Scientist: The target is a TsaA-like domain-containing protein, with this sequence: MEINPIGTAYKKESSDIMKIEIRQDYAEGLEGIDSLKEIVILYWMHELGKKERKKLKVHPRGDPTRPLAGVFTLRSPLRPNPIGVTKVRLVGREENSLFVEGLDAFDESPVVDIKKA

The starting minibinder is: QEESSSEEEEREERIRRILRIFIKDVKFALRLFFGDDDDDFDFDDDFDDDNYEENLRKLLKFIKKLAALGSDDFESFKRILKKLFKRFLRKLFQ

Modelled complex:
């Protein structure tokens, strides 16, 4: 099974708006996107490494006084496939770049997919 | 011998931009590991975009508090923080 990133999300220093640059190879997939008010961004939390991806049980909210819980019952980034899923407001577009409000991801996060909200 | 005043201002502004993005990434990592969906992460609303030294001081104080918990989550957070800091340094010296 193979997942191909379609673009990259970049933080802006002076706003909470992020820019998603879509690779030219996938640019035709943006046809009609301007009519959407909200979209769903699927992105990879690329800063997590092998040790983080091997975790299957964690203390909720990192609180060691809480009993271990399985990662699929939580929103912890510690999991086999650290995929972020966020509904965002589409606030602008410049060619293959989308400007979105409400995406909270690491700078330079690979974007793996975009869906209608 | 000396940088022009304009060149020094541009370098300082570039450094501030890179630092702001780094601070945003650290805040996101803190929320990922230690935040709650329904609770305010009390940390975000106190930041002044123009005062990055104070923002860094607040981040370090908060991270020190979390270190006292001694969890495996904090060890994973430290690995992420180290990666974020290495990226920050690379951007400073590009």
């Amino acid at each position: 099974m193979e997942i191909n990133p379609i673009g990259t999300a970049y933080k802006k220093e002076s706003s909470d708006i992020m820019k998603i640059e879509i690779r030219q190879d996938y640019a035709e997939g943006l046809e009609g996107i301007d009519s959407l008010k909200e979209i769903v961004i699927l992105y990879w939390m690329h800063e997590l490494g092998k040790k983080e991806r091997k975790k299957l049980k964690v203390h909720p909210r990192g609180d060691p006084t809480r009993p271990l819980a399985g990662v699929f019952t939580l929103r912890s980034p510690l999991r086999p496939n650290p995929i972020g899923v966020t509904k965002v407001r589409l606030v602008g577009r410049e060619e293959n770049s989308l400007f979105v409000e409400g995406l909270d991801a690491f700078d330079e996060s690979p974007v793996v997919d975009i869906k209608k909200a | 011998q000396e940088e022009s005043s304009s060149e020094e201002e541009e370098r300082e502004e570039r450094i501030r931009r890179i630092l702001r993005i780094f601070i945003k990434d650290v805040k996101f990592a803190l929320r990922l590991f230690f935040g709650d969906d329904d609770d305010d992460f009390d940390f975000d609303d106190d930041f002044d975009d123009d005062n990055y030294e104070e923002n860094l001081r607040k981040l370090l104080k908060f991270i020190k508090k979390l270190a006292a918990l001694g969890s495996d989550d904090f060890e994973s957070f430290k690995r992420i923080l180290k990666k974020l800091f290495k990226r920050f340094l690379r951007k400073l010296f590009q």

Colleague: Every structure and outcome here is predicted, with nothing drawn from binding measurements.

Scientist: The first variant makes the binder replacements A29R, R31I and L84Y. A29 rests on target F106, R31 forms a salt bridge with target D104, and L84 touches target E47 and F106. What happens?

Colleague: It scores far below the starting design, which stays the parent, the best design so far. No reliable binding arrangement emerges. Two larger side chains may crowd F106, and isoleucine cannot keep the salt bridge.

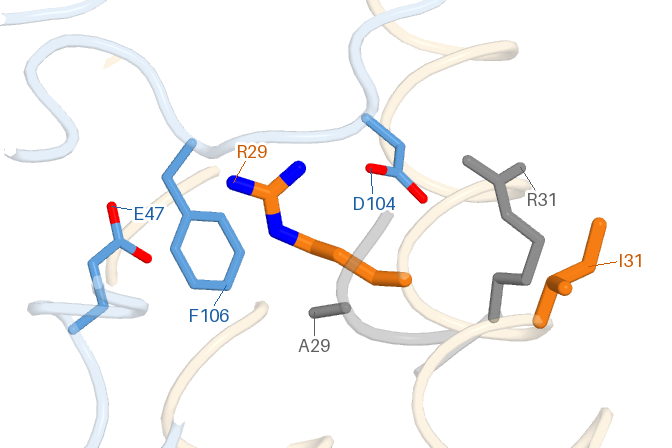
A29R and R31I near target E47, D104 and F106, with old side chains gray, new ones orange and target residues blue. Only one of the repeated predictions is pictured each time, with dashes for its possible hydrogen bonds; the text follows the consensus of the predictions, so the two can differ.

Scientist: What about R20E, D73H, R79K and K91V? R20 touches target E13, and D73 hydrogen-bonds to target G62. R79 pairs with target E52, and K91 with target D107 and E108.

Colleague: Computed binding goes down, and the binder's placement is uncertain. Removing positive charges that face acidic target residues is a plausible cause.

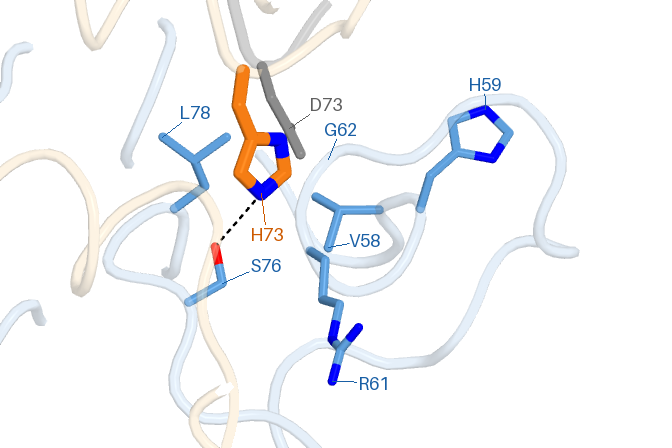
D73H with target V58, H59, R61, G62 and L78.

Scientist: Next come D25M, D73S, K83M and L84E. D25 pairs with target K11 and hydrogen-bonds to the target's D107 backbone. D73 meets target G62, while K83 and L84 lie against target E47.

Colleague: This comes out behind in the prediction. M25 has no lasting contact, S73 only grazes the target, and M83 stays on target E47. E84 puts a negative charge beside that same glutamate. This repulsion and the lost salt bridge could both contribute.

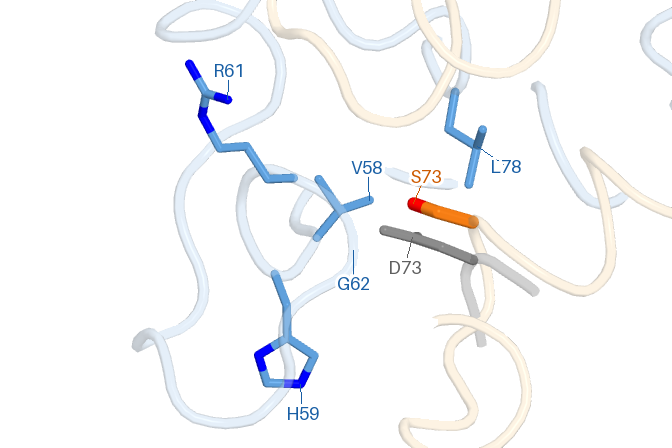
D73S beside target H59, G62 and L78.

Scientist: And R17M, A29S and L69F? The original residues touch target E13, F106 and, faintly, P64, respectively.

Colleague: The variant is inferior by the score. M17 and S29 keep their partners and F69 settles on target P64, but binder R20 loses target E13, and binder S71 loses P64. Removing a positive charge near E13 may also matter.

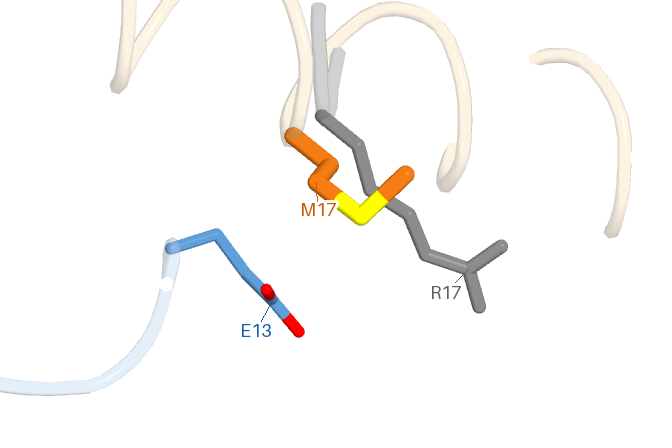
R17M next to target E13.

Scientist: How do E3F, F28Y and D73Q fare? E3 has no regular partner, F28 lies across target D104, A105 and F106, and D73 bonds to the target's G62 backbone.

Colleague: They score about level with the parent and are not kept. F3 remains unengaged, and Y28 covers the same patch. Q73 reaches target V58 and L78 and bonds to the target's H59 backbone, while binder S71 leaves target P64. New contacts need not bring a net gain.

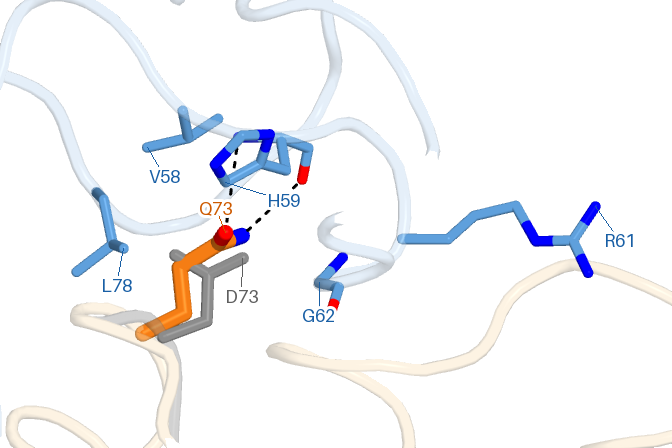
D73Q among target V58, H59, G62 and L78.

Scientist: Take D36T with L84Y. D36 has a salt bridge to target R61, and L84 sits against target E47 and F106.

Colleague: The pair is expected to hurt, and gives no dependable structure. Both variants containing L84Y lack one, hinting that tyrosine fits poorly, though each also removes a salt bridge.

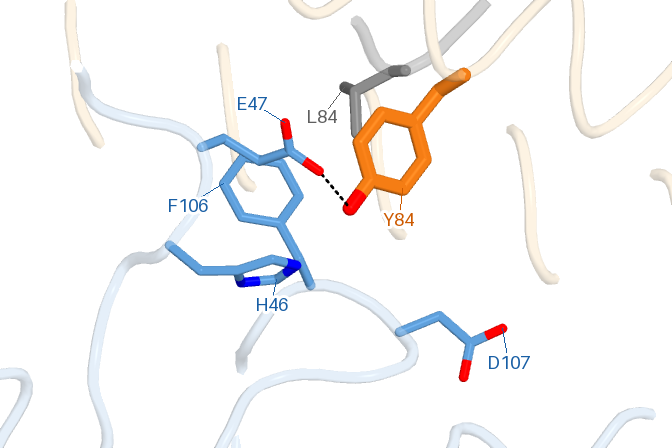
L84Y with target H46, E47, F106 and D107.

Scientist: Suppose D73Q comes with S76D. In the parent, D73 bonds to target G62 and S76 touches target E52.

Colleague: That scores above the parent, and both replacements carry forward. Q73 bonds to the target's H59 backbone and lies against V58 and L78. D76 gains a salt bridge with target K55 and touches L78, despite the nearby negative charge of target E52. Since the earlier D73Q variant scores level, the new salt bridge may be the difference, but neither replacement is tested alone.

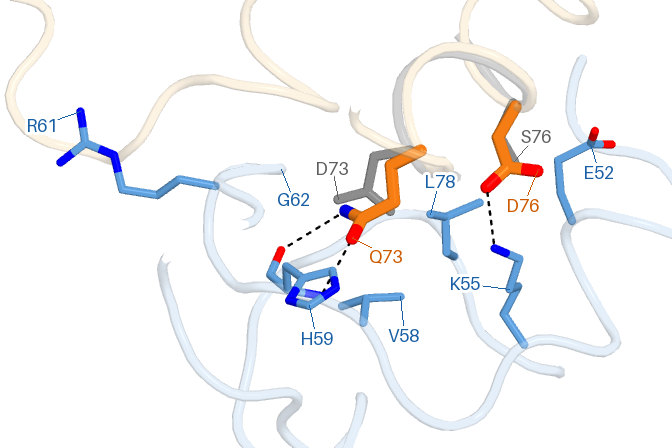
D73Q and S76D with target E52, K55, V58, H59 and L78.

Scientist: What of I21N, D25F, L32A and F33L? I21 and D25 both meet target K11 and D107. L32 nestles against target M45, P77 and F106, and F33 against target P77 and L78.

Colleague: Computed binding goes down sharply, with no trustworthy placement. Shrinking hydrophobic side chains while removing a salt bridge probably strips away much of the first helix's grip.

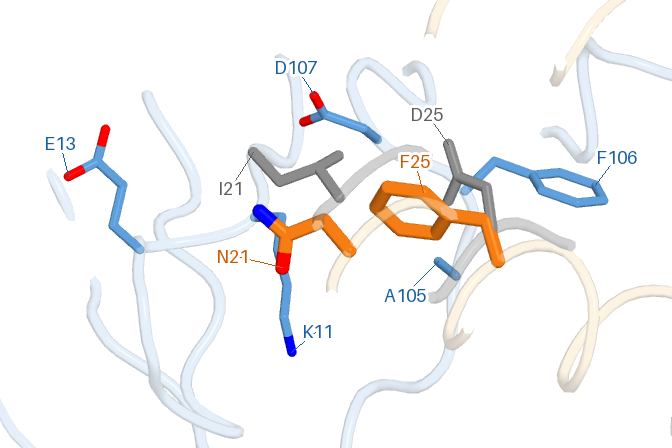
D25F and I21N near target K11, E13, F106 and D107.

Scientist: Then L32K, L69F and R79Y? L32 occupies that hydrophobic patch, L69 brushes target P64, and R79 pairs with target E52.

Colleague: The variant scores below the parent. K32 keeps target P77 but loses M45 and F106. F69 rests on target P64, and Y79 touches target E52 without a salt bridge. A charged lysine likely suits the patch poorly, though the lost charge pair could matter too.

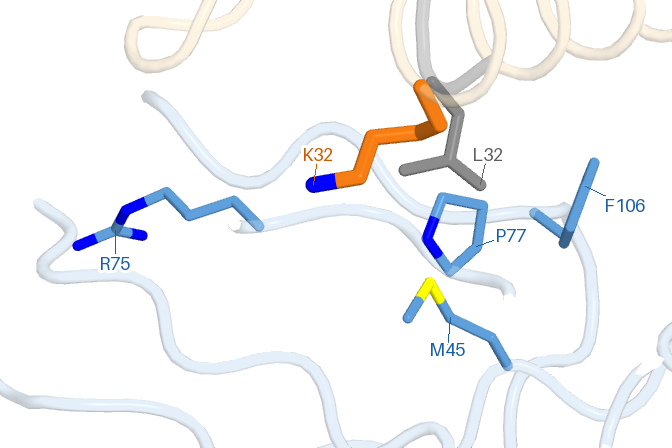
L32K with target M45, R75, P77 and F106.

Scientist: Consider K24R, L32Y, D76S and L84F. K24 bonds to the target backbone at K12, E13 and S15. L32 and L84 share target F106, and D76 pairs with target K55.

Colleague: It comes out behind in the prediction, and the binder shifts. R24 keeps only the bond to target E13, and S76 trades the salt bridge for a hydrogen bond to target E52. Y32 holds its patch, while F84 loses target E47. Weaker polar anchoring may be responsible, but the shift blurs individual effects.

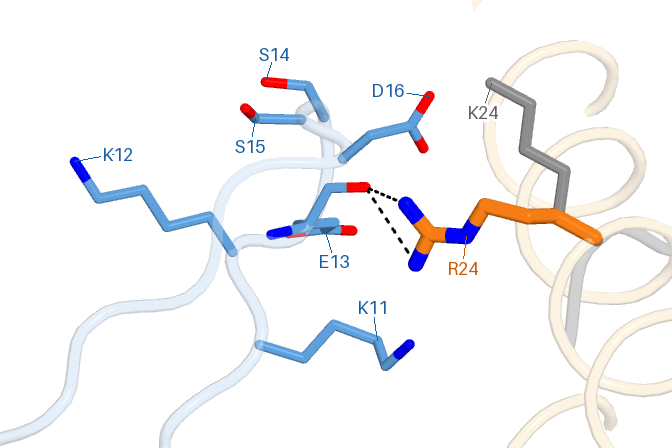
K24R near target K11, K12, E13 and S15, with the old binder laid onto the new pose.

Scientist: What do D25G and K91L do? D25 has a salt bridge to target K11, and K91 to target D107 and E108.

Colleague: They are expected to hurt badly, and no convincing complex forms. Neither new residue can pair with a charge, and glycine may also loosen the helix.

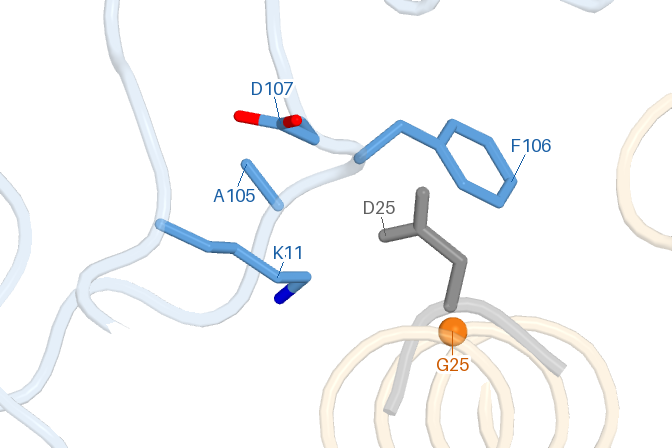
D25G beside target K11, A105, F106 and D107.

Scientist: Now R17P, F34E, D37Y and Q73V. R17 touches target E13, F34 meets target G62, D37 skims target R75, and Q73 bonds to target H59.

Colleague: This is inferior by the score. P17 still touches target E13, but E34 only grazes target R61, and Y37 finds no stable partner. V73 touches target G62 and gives up the H59 bond. Valine's short, nonpolar side chain could explain part of this, as could proline disturbing the helix.

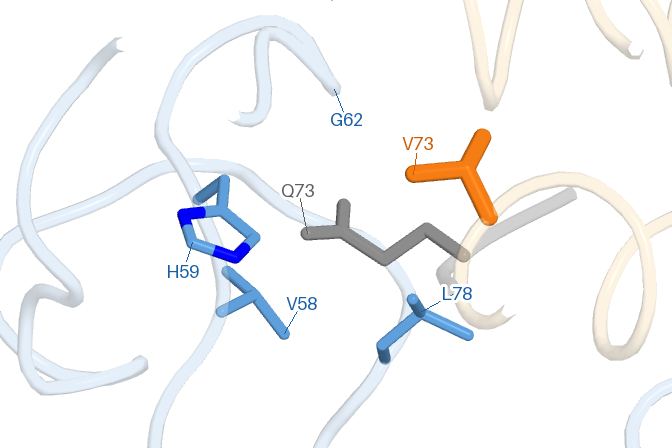
Q73V with target V58, H59, G62 and L78.

Scientist: How about F28Y, L69R and K83R? F28 covers target D104 through F106, L69 hardly reaches target P64, and K83 bonds to the target's E47 backbone.

Colleague: Computed binding goes up, making this the parent. Y28 keeps its packing and adds a hydrogen bond to the target's D104 backbone. R69 bonds to the target's G62 backbone and touches D63. R83 retains its bond and adds a salt bridge with target E52. Adding polar links while preserving existing ones probably helps, but the credit cannot be divided.

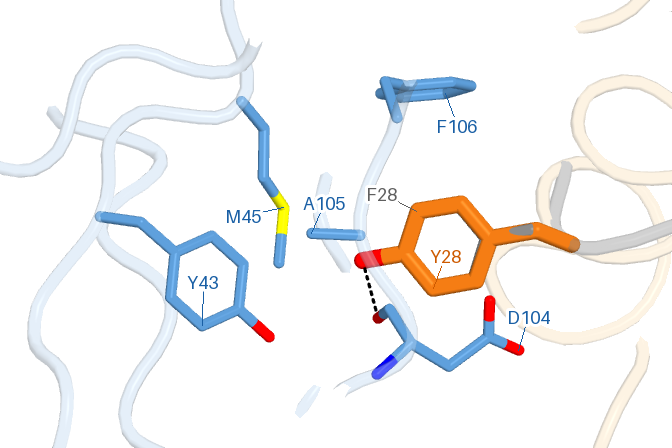
F28Y among target Y43, M45, D104, A105 and F106.

Scientist: And R17A, K24L, F34E and D76V? R17 and K24 engage the target loop around E13, F34 touches target G62, and D76 pairs with target K55.

Colleague: The variant scores far below the parent. A17 still touches target E13, but L24 loses the backbone bonds, V76 loses the salt bridge, and E34 makes little contact. Binder F33 also leaves target P77 and L78. Several separate anchors seem to weaken together.

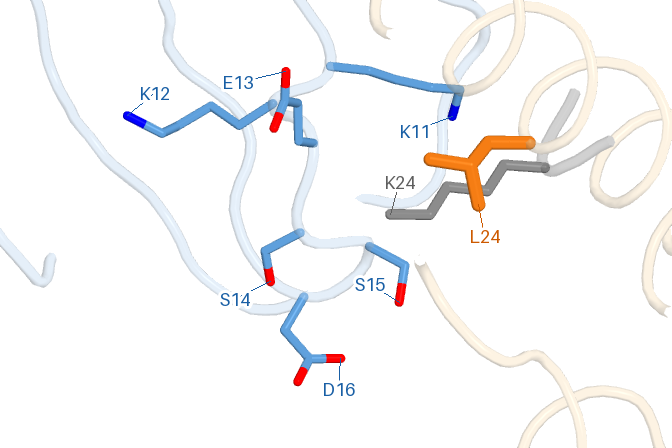
K24L beside the target segment from K11 to D16.

Scientist: What happens with R31T and L32W? R31 pairs with target D104, and L32 contacts target M45, P77 and F106.

Colleague: Computed binding goes down. T31 has no persistent contact. W32 keeps target M45 and P77 and bonds to the D104 backbone, but loses F106. The new bond apparently cannot make up for the lost salt bridge and altered packing.

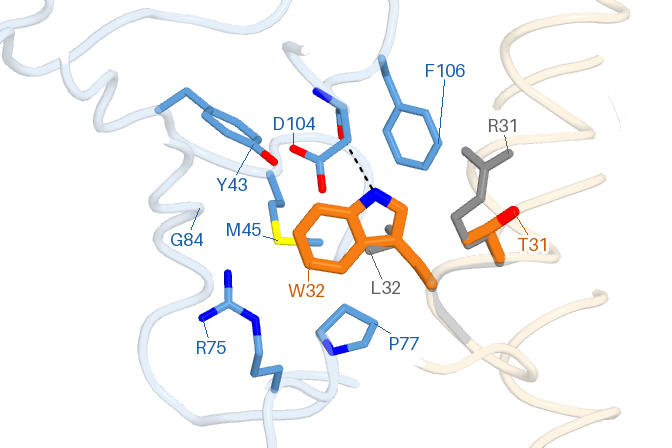
L32W and R31T with target M45, P77, D104 and F106.

Scientist: Next are R17K, R20E, D37Y and R83L. R17 and R20 lie on target E13, D37 brushes target R75, and R83 links target E47 and E52.

Colleague: This comes out far behind in the prediction. K17 gains a salt bridge with target E13 and E20 bonds to target S14, while Y37 is unengaged. L83 loses both the backbone bond and the salt bridge. That loss, plus a more negative binder facing acidic residues, may outweigh the gains.

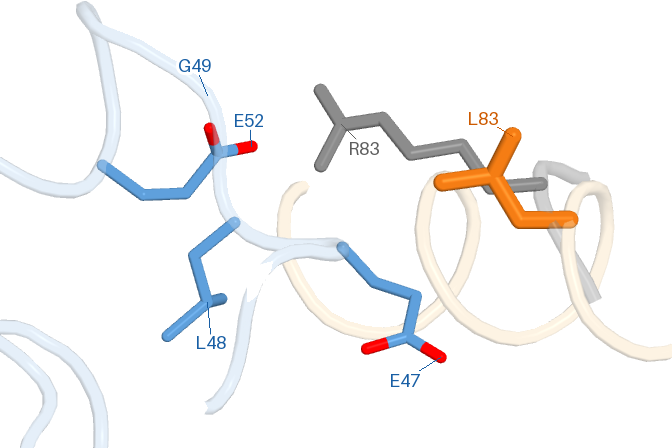
R83L near target E47, L48, G49 and E52.

Scientist: What about E9Q, R20N, Y52N and I80V? Binder E9 and Y52 have no consistent target contact. R20 touches target E13, and I80 meets target L48, E52 and F106.

Colleague: The variant is superior by the score and becomes the parent. N20 keeps target E13 and bonds to the S14 backbone, and binder D49 and D50 now bond to S14 too. V80 touches target E47 instead of its former partners, while Q9 and N52 stay unengaged. The network around target S14 may explain the gain, though no replacement is isolated.

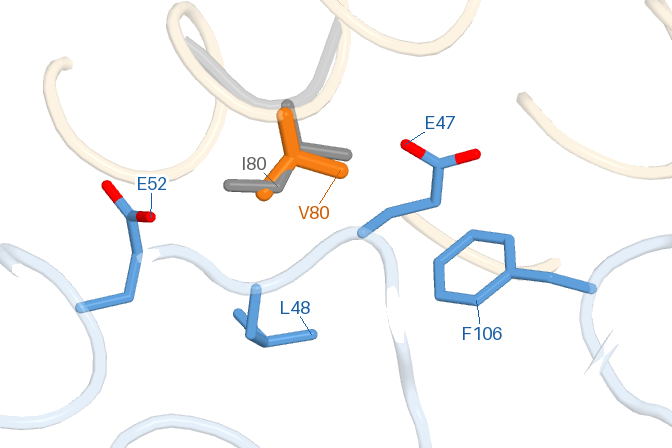
I80V with target E47, L48, E52 and F106.

Scientist: And D36V, D49P, D50A and Q73E? D36 pairs with target R61, D49 and D50 bond to target S14, and Q73 bonds to the target's H59 backbone.

Colleague: Computed binding is essentially unchanged, so the parent stays. V36 loses the salt bridge and A50 its hydrogen bond, while P49 still bonds to target S14 through its backbone. E73 adds a bond to the side chain of target H59. Gains and losses may cancel.

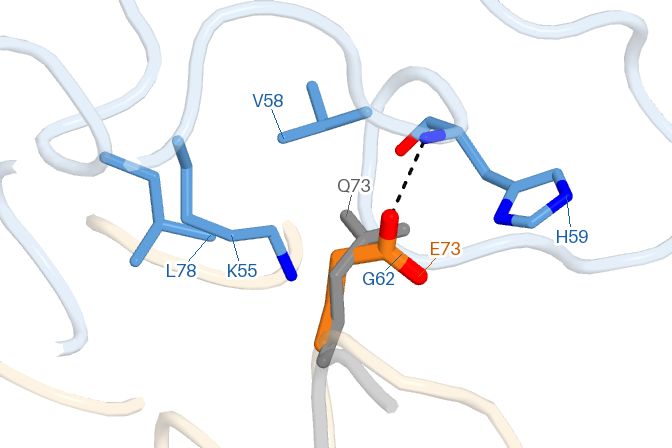
Q73E among target K55, V58, H59, G62 and L78.

Scientist: Which design is best overall?

Colleague: The one carrying E9Q, R20N, F28Y, Y52N, L69R, D73Q, S76D, I80V and K83R. It scores far above the start, with a confidently predicted interface.

Its sequence is: QEESSSEEQEREERIRRILNIFIKDVKYALRLFFGDDDDDFDFDDDFDDDNNEENLRKLLKFIKKLAARGSDQFEDFKRVLKRLFKRFLRKLFQ

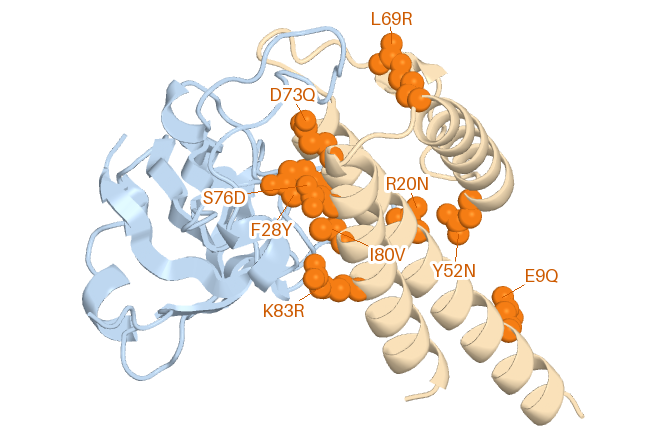
The whole final complex, with the target pale blue, the binder pale orange and side chains that differ from the start as orange spheres.

Scientist: So what does this target want from a binder?

Colleague: The predictions favor a hydrophobic center on target M45, P77, L78 and F106. The binder supplies aromatic rings at 28 and 33, a small alanine at 29, and leucines at 32 and 84.

Around that center, they favor matched charges. Binder D25 and D76 meet target K11 and K55, and binder R31 meets target D104. Binder R79, R83, R87 and K91 face the target's acidic E47, E52, D107 and E108. The target's loop backbones take hydrogen bonds from binder N20, K24, Y28 and Q73.

The predictions disfavor variants that put charge or extra bulk at binder positions 32 or 84, glutamate at 34, or nonpolar residues at 24, 25, 76, 83 or 91. Because every variant combines replacements, each of these preferences is an inference. The favored pattern keeps the central packing and its flanking salt bridges, then adds hydrogen bonds around them.